# Designing a minibinder against an acyl carrier protein

The target is an acyl carrier protein from Hyphomicrobiales.

Target sequence: MSDVSQRLMQLLEKQTGKSFADLDPATEFEAMGIDSFDFIELLFLIEDEFGVEIDYRANDVASRLKRVGDVVAIVEERVAAKDEGMMMGALPAAAS

Starting binder: PSPAEYARRREPGRPERRRVIREALAELRREVERAQGAGAGLTWEDILRMPIDVINAITDIFDRIAAQ

Every structure and binding outcome here is a computational prediction, with no experiment behind it.

## Along the binder's second and third helices

What happens with R22→T, in the binder's second helix? In the starting design, our reference until a round improves on it, R22 forms a salt bridge with target E41 and lies against target F44.

The substitution is predicted to weaken binding severely, and no reliable bound arrangement emerges. Threonine is short and uncharged, so it probably gives up the arginine's contacts with nothing in this design to compensate.

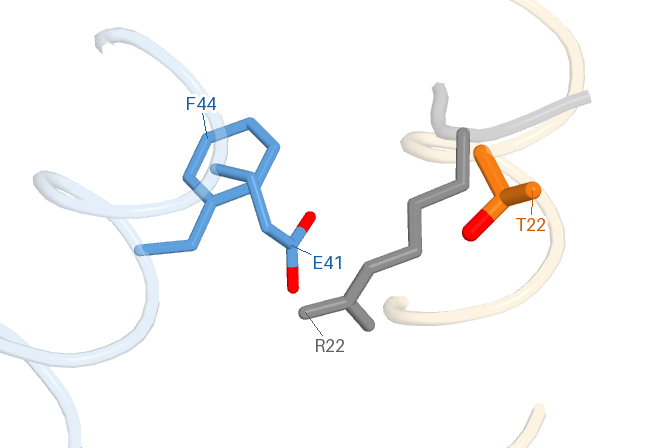
R22→T overlaid on the reference pose near target E41 and F44, with the old side chain in gray, the new one in orange and target residues in blue. Each close-up shows one of several predicted models, with close polar atoms joined by dashes; the description keeps to bonds found in a majority of the models.

How does the binder respond to R14→K/V32→E/T59→Y? On the second helix, R14 grazes target E47, D48, V52 and E53, while V32 rests on target F37. On the third, T59 just reaches target R57.

The combination is predicted to be harmless but no help, so the reference stays. K14 skims target E53, E32 still meets F37, and Y59 settles against Y56 and R57. Binder W44 trades its hydrogen bonds with target I34 and S36 for one to the backbone of L65. Gains and losses may simply cancel.

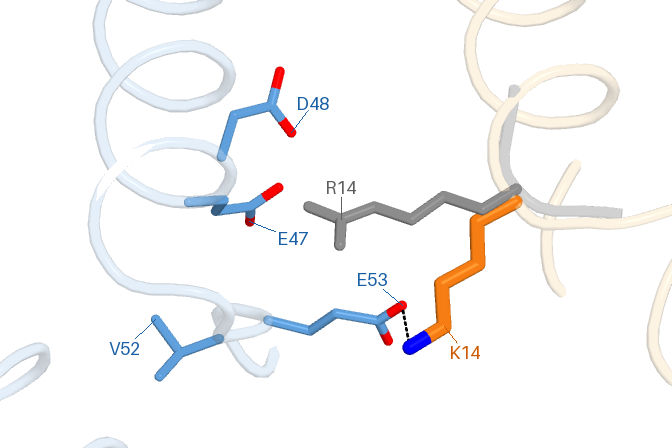
R14→K beside target E47, D48, V52 and E53.

What about I47→V/R49→Q/D60→E, all in the third helix? Binder I47 touches target S36 and F37, and R49 pairs with target D60 while leaning on A62. The binder's own D60 brushes target R57.

Predicted binding is essentially unchanged, and the substitutions are not kept. V47 and E60 preserve the old contacts, while Q49 stays against target A62 without the salt bridge. That bridge therefore looks dispensable, at least in this combination.

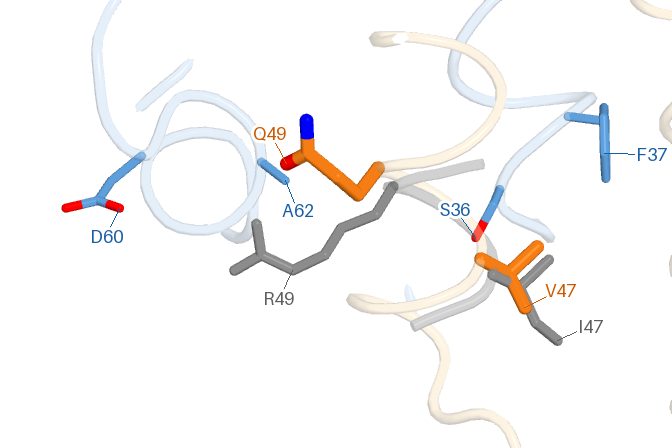
I47→V and R49→Q with target S36, F37, D60 and A62.

## The loop and the start of the second helix

Does E11→L make a difference? Binder E11 sits in a loop and has no lasting contact with the target.

This round is predicted to destabilize the complex greatly. L11 makes no steady contact either, but the binder shifts. Its R17 and D63 lose their salt bridges to target E53 and R57, its R22 leaves F44 to lie against E41, and its L25 meets I40. The loop may help position the helices, though local contacts do not explain the shift.

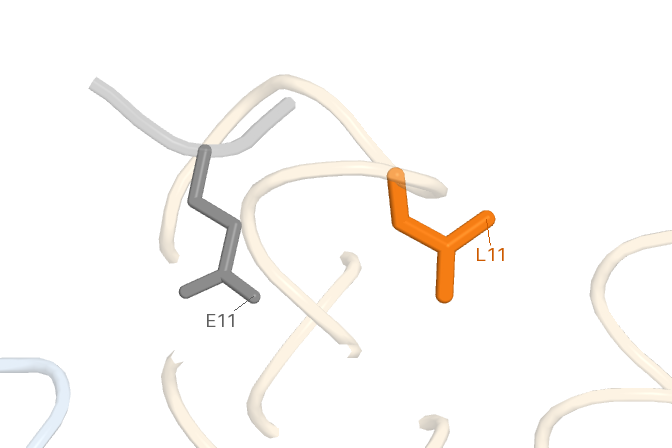
E11→L, with the old binder overlaid on the new pose and no target residue close enough to draw.

What does an aromatic ring do in R14→F? The binder's arginine sits at the fringe of target E47, D48, V52 and E53.

The variant is level with the reference by the score and is set aside. F14 only grazes target D48 and E53, and binder R49 slips off target A62. Position 14 seems too peripheral for its chemistry to count for much.

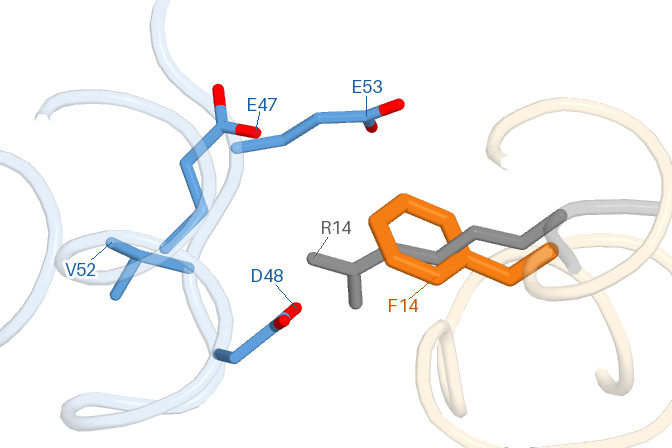
R14→F near target E47, D48, V52 and E53.

## The charged rim of the interface

How does R22→G/L28→I/E45→P fare? Binder R22 engages target E41 and F44, and L28 lies on target F37. In the third helix, E45 touches target S63 and sits near the like charge of target D60.

The set is predicted to be very harmful, leaving no dependable model of the complex. Glycine and proline both tend to unsettle helices, and the arginine's contacts are removed too, but the blame cannot be assigned to any single substitution.

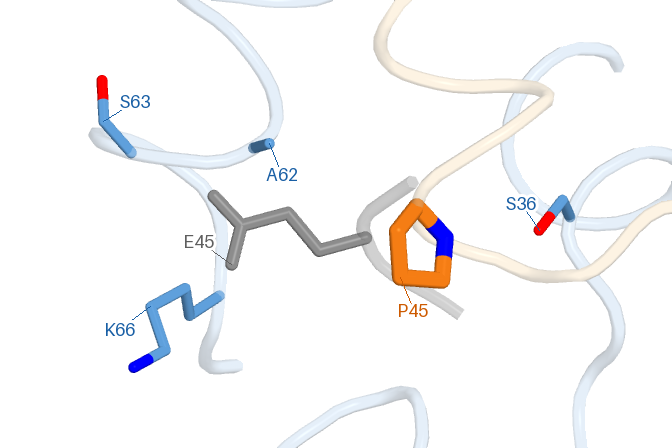
E45→P with target S36, A62, S63 and K66.

What follows from R49→H/I55→L/N56→E in the third helix? Binder R49 contacts target D60 and A62, and I55 nestles among target I40, F44 and Y56. Binder N56 hydrogen-bonds to the backbone of target Y56 and lies against Y56 and R57.

Together they are predicted to diminish binding sharply, and the binder cannot be placed with confidence. Removing a positive charge and adding a negative one may suit this acidic target poorly, and leucine may fit differently from isoleucine. The round does not separate these effects.

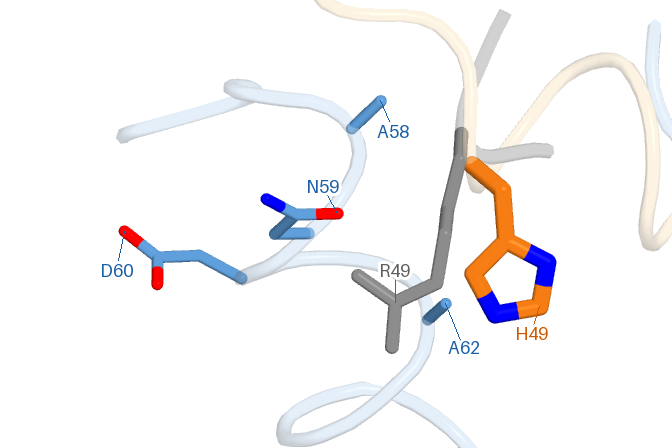
R49→H beside target A58, N59, D60 and A62.

And R29→T on its own? This second-helix arginine forms salt bridges with target D35 and D38 and rests against F37.

The variant is far inferior by the score, with no trustworthy bound structure. Arginine probably suits this spot because its long stem can cover the aromatic ring while its charged tip reaches the acids. Threonine has neither the reach nor the charge.

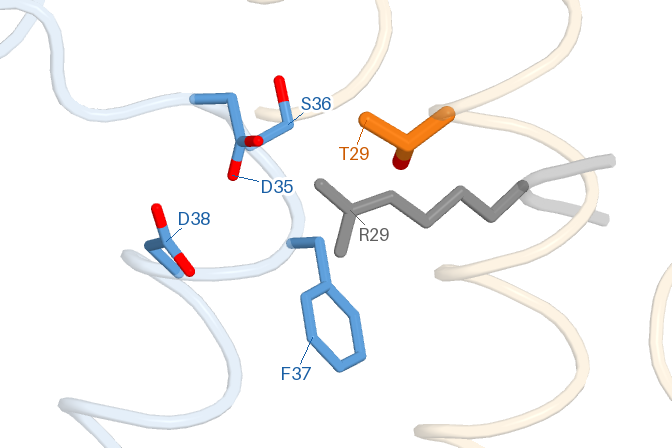
R29→T with target D35, S36, F37 and D38.

What is the effect of R22→P? The reference is still the starting design, with R22 against target E41 and F44.

Proline is predicted to destabilize the complex badly, and no convincing pose results. Besides giving up the arginine's contacts, it lacks the backbone hydrogen needed for regular helical bonding, so it may distort the second helix.

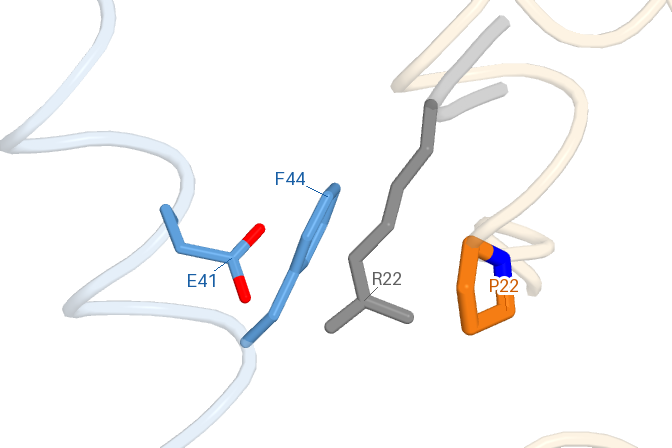
R22→P overlaid on the reference pose, with target E41 and F44.

## In and around the hydrophobic patch

Does reversing a charge with D53→R matter? Binder D53 is in the third helix and makes no persistent contact with the target.

The substitution is predicted to boost binding, and this design becomes the reference. R53 has no steady partner either, so contacts do not explain the gain. One possibility is that a more positive binder is better attracted to the acidic target at long range.

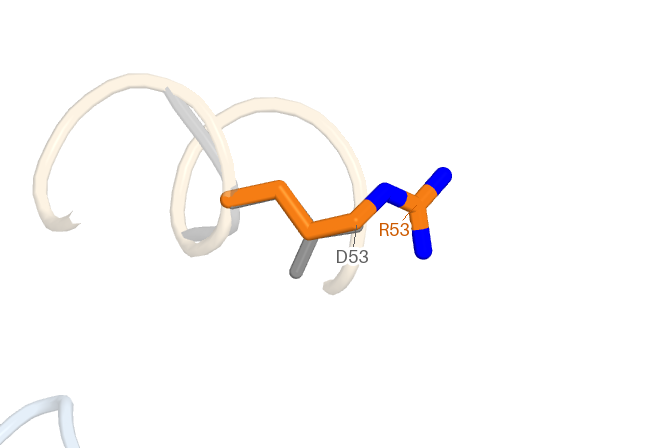
D53→R, with no target residue close enough to draw.

With R53 in place, how does R22→D turn out? Binder R22 still pairs with target E41 and leans on F44.

It is predicted to weaken binding drastically, yields no reliable pose and is dropped. Aspartate is too short to cover F44 well and brings a negative charge toward E41, costs that this design apparently cannot absorb.

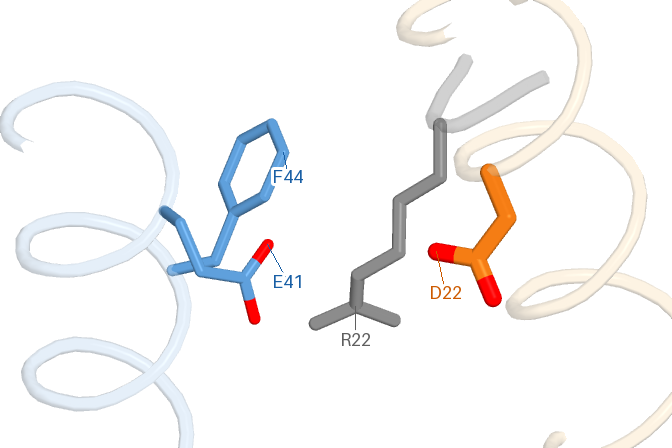
R22→D overlaid on the reference pose, beside target E41 and F44.

What if the change is R22→D/P51→I/A57→Q? Binder R22 again starts against target E41 and F44. In the third helix, P51 touches target F37 and I40, while A57 has no regular partner.

This combination is predicted to strengthen binding, and all three substitutions enter the reference. D22 only brushes target F44, and Q57 makes no steady contact, but I51 lies against target S36 as well as F37 and I40. Elsewhere, binder R14 settles onto target E53, W44 loses target F29, and L48 loses target S36 and I40.

Since R22→D alone is predicted to be so harmful, one or both of its companions must offset it. P51→I is the likelier candidate, as it replaces a mid-helix proline with a larger hydrophobic side chain facing the target, but no variant isolates it.

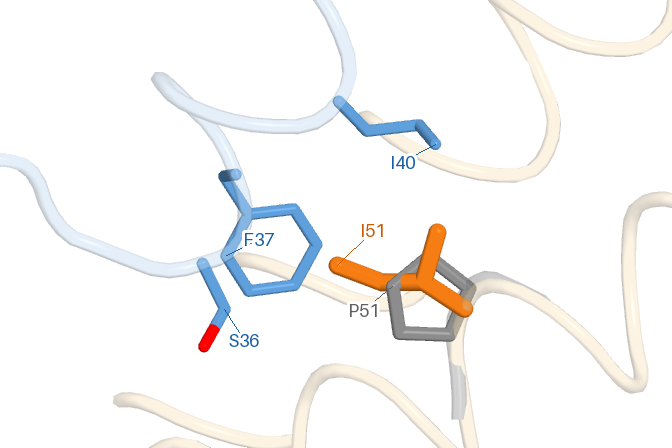
P51→I with target S36, F37 and I40.

## The edges and outer surface

What comes of R14→L? In the current reference, binder R14 lies against target E53 and forms a salt bridge with it.

The substitution is predicted to be harmless, without a gain that would carry it forward. L14 has no steady contact, while binder L48 picks up target L65 and R49 picks up A62. As with lysine and phenylalanine, the result suggests a tolerant position.

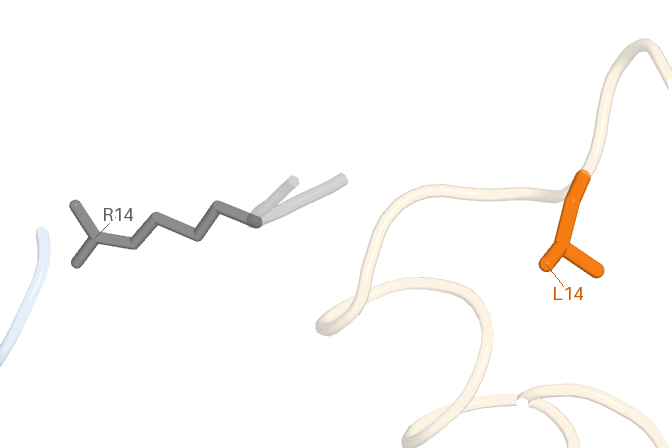
R14→L, with the old binder overlaid on the new pose and no target residue close enough to draw.

How does the third helix take N56→H? Binder N56 hydrogen-bonds to the backbone of target Y56 and touches both Y56 and R57.

Histidine is predicted to diminish binding, so asparagine stays. H56 keeps contact with target R57 but loses Y56, hydrogen bond included. Binder R18 also loses its salt bridge to target E47 and R14 its close fit against E53, although R49 gains A62. The bulkier ring probably cannot reproduce the amide's bonding geometry.

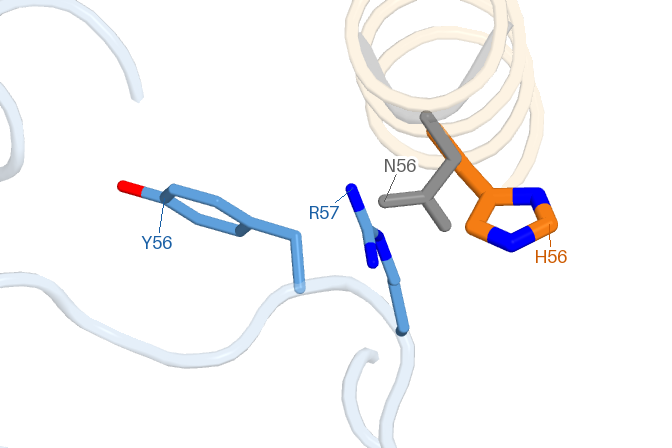
N56→H beside target Y56 and R57.

Does E23→A alter anything? Binder E23 is in the second helix, with no consistent target contact.

Predicted binding stays about the same, and the reference is retained. A23 does not engage the target either, which suggests that removing a negative charge is not enough in itself to help.

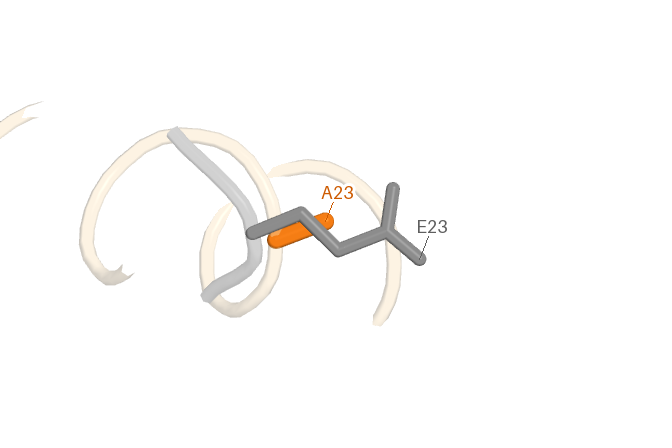
E23→A, with no target residue close enough to draw.

What about shortening a side chain with Q36→N? Binder Q36, farther along the second helix, has no stable partner on the target.

The variant is neither superior nor inferior by the score and is not adopted. N36 also makes no steady contact, so the interface probably feels little of this conservative swap.

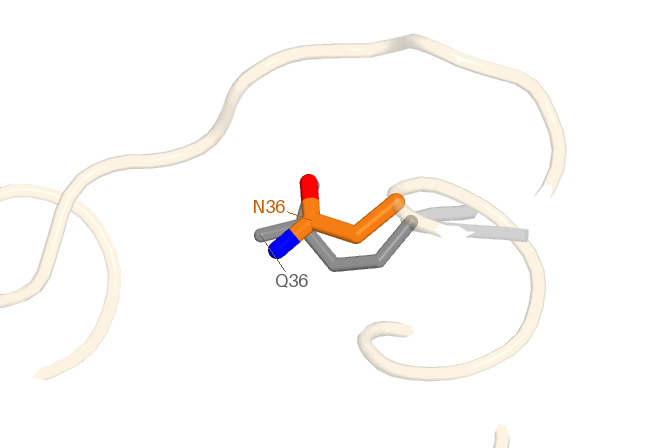
Q36→N, with no target residue close enough to draw.

## What this target wants from a binder

The best design carries R22→D/P51→I/D53→R/A57→Q. It is far superior to the start by the score, and its interface is predicted with confidence.

Final binder: PSPAEYARRREPGRPERRRVIDEALAELRREVERAQGAGAGLTWEDILRMIIRVINQITDIFDRIAAQ

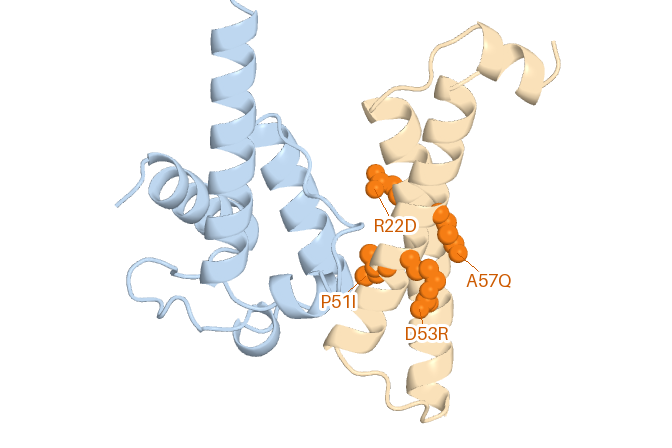
The whole final complex, with the target in pale blue, the binder in pale orange and side chains that differ from the start as orange spheres.

The predictions favor aliphatic side chains spread across the target's hydrophobic patch. Binder I21 and L25 cover target F44, while L28, V32, I47 and I51 gather around target F37. Binder L48, I52 and I55 extend the surface over target F39, I40, Y56, V61 and A62. The large aromatic W44 of the binder lies against target F39 and its neighbors, with hydrogen bonds to I34 and S36.

Around that core, the predictions favor long positive side chains facing acids: binder R29 at target D35 and D38, and R18 at E47 and D48, though only R29 is tested directly. They also favor a small amide at binder position 56, bonded to the backbone of target Y56, and arginine over aspartate at 53. Binder positions 14, 23 and 36 tolerate the substitutions tried.

The changes to avoid in the binder, by these predictions, are threonine at 29, histidine at 56 and leucine at loop position 11. Replacing R22 is also disfavored in every variant except the one that pairs aspartate there with I51 and Q57, so the value of a contact appears to depend on the rest of the design.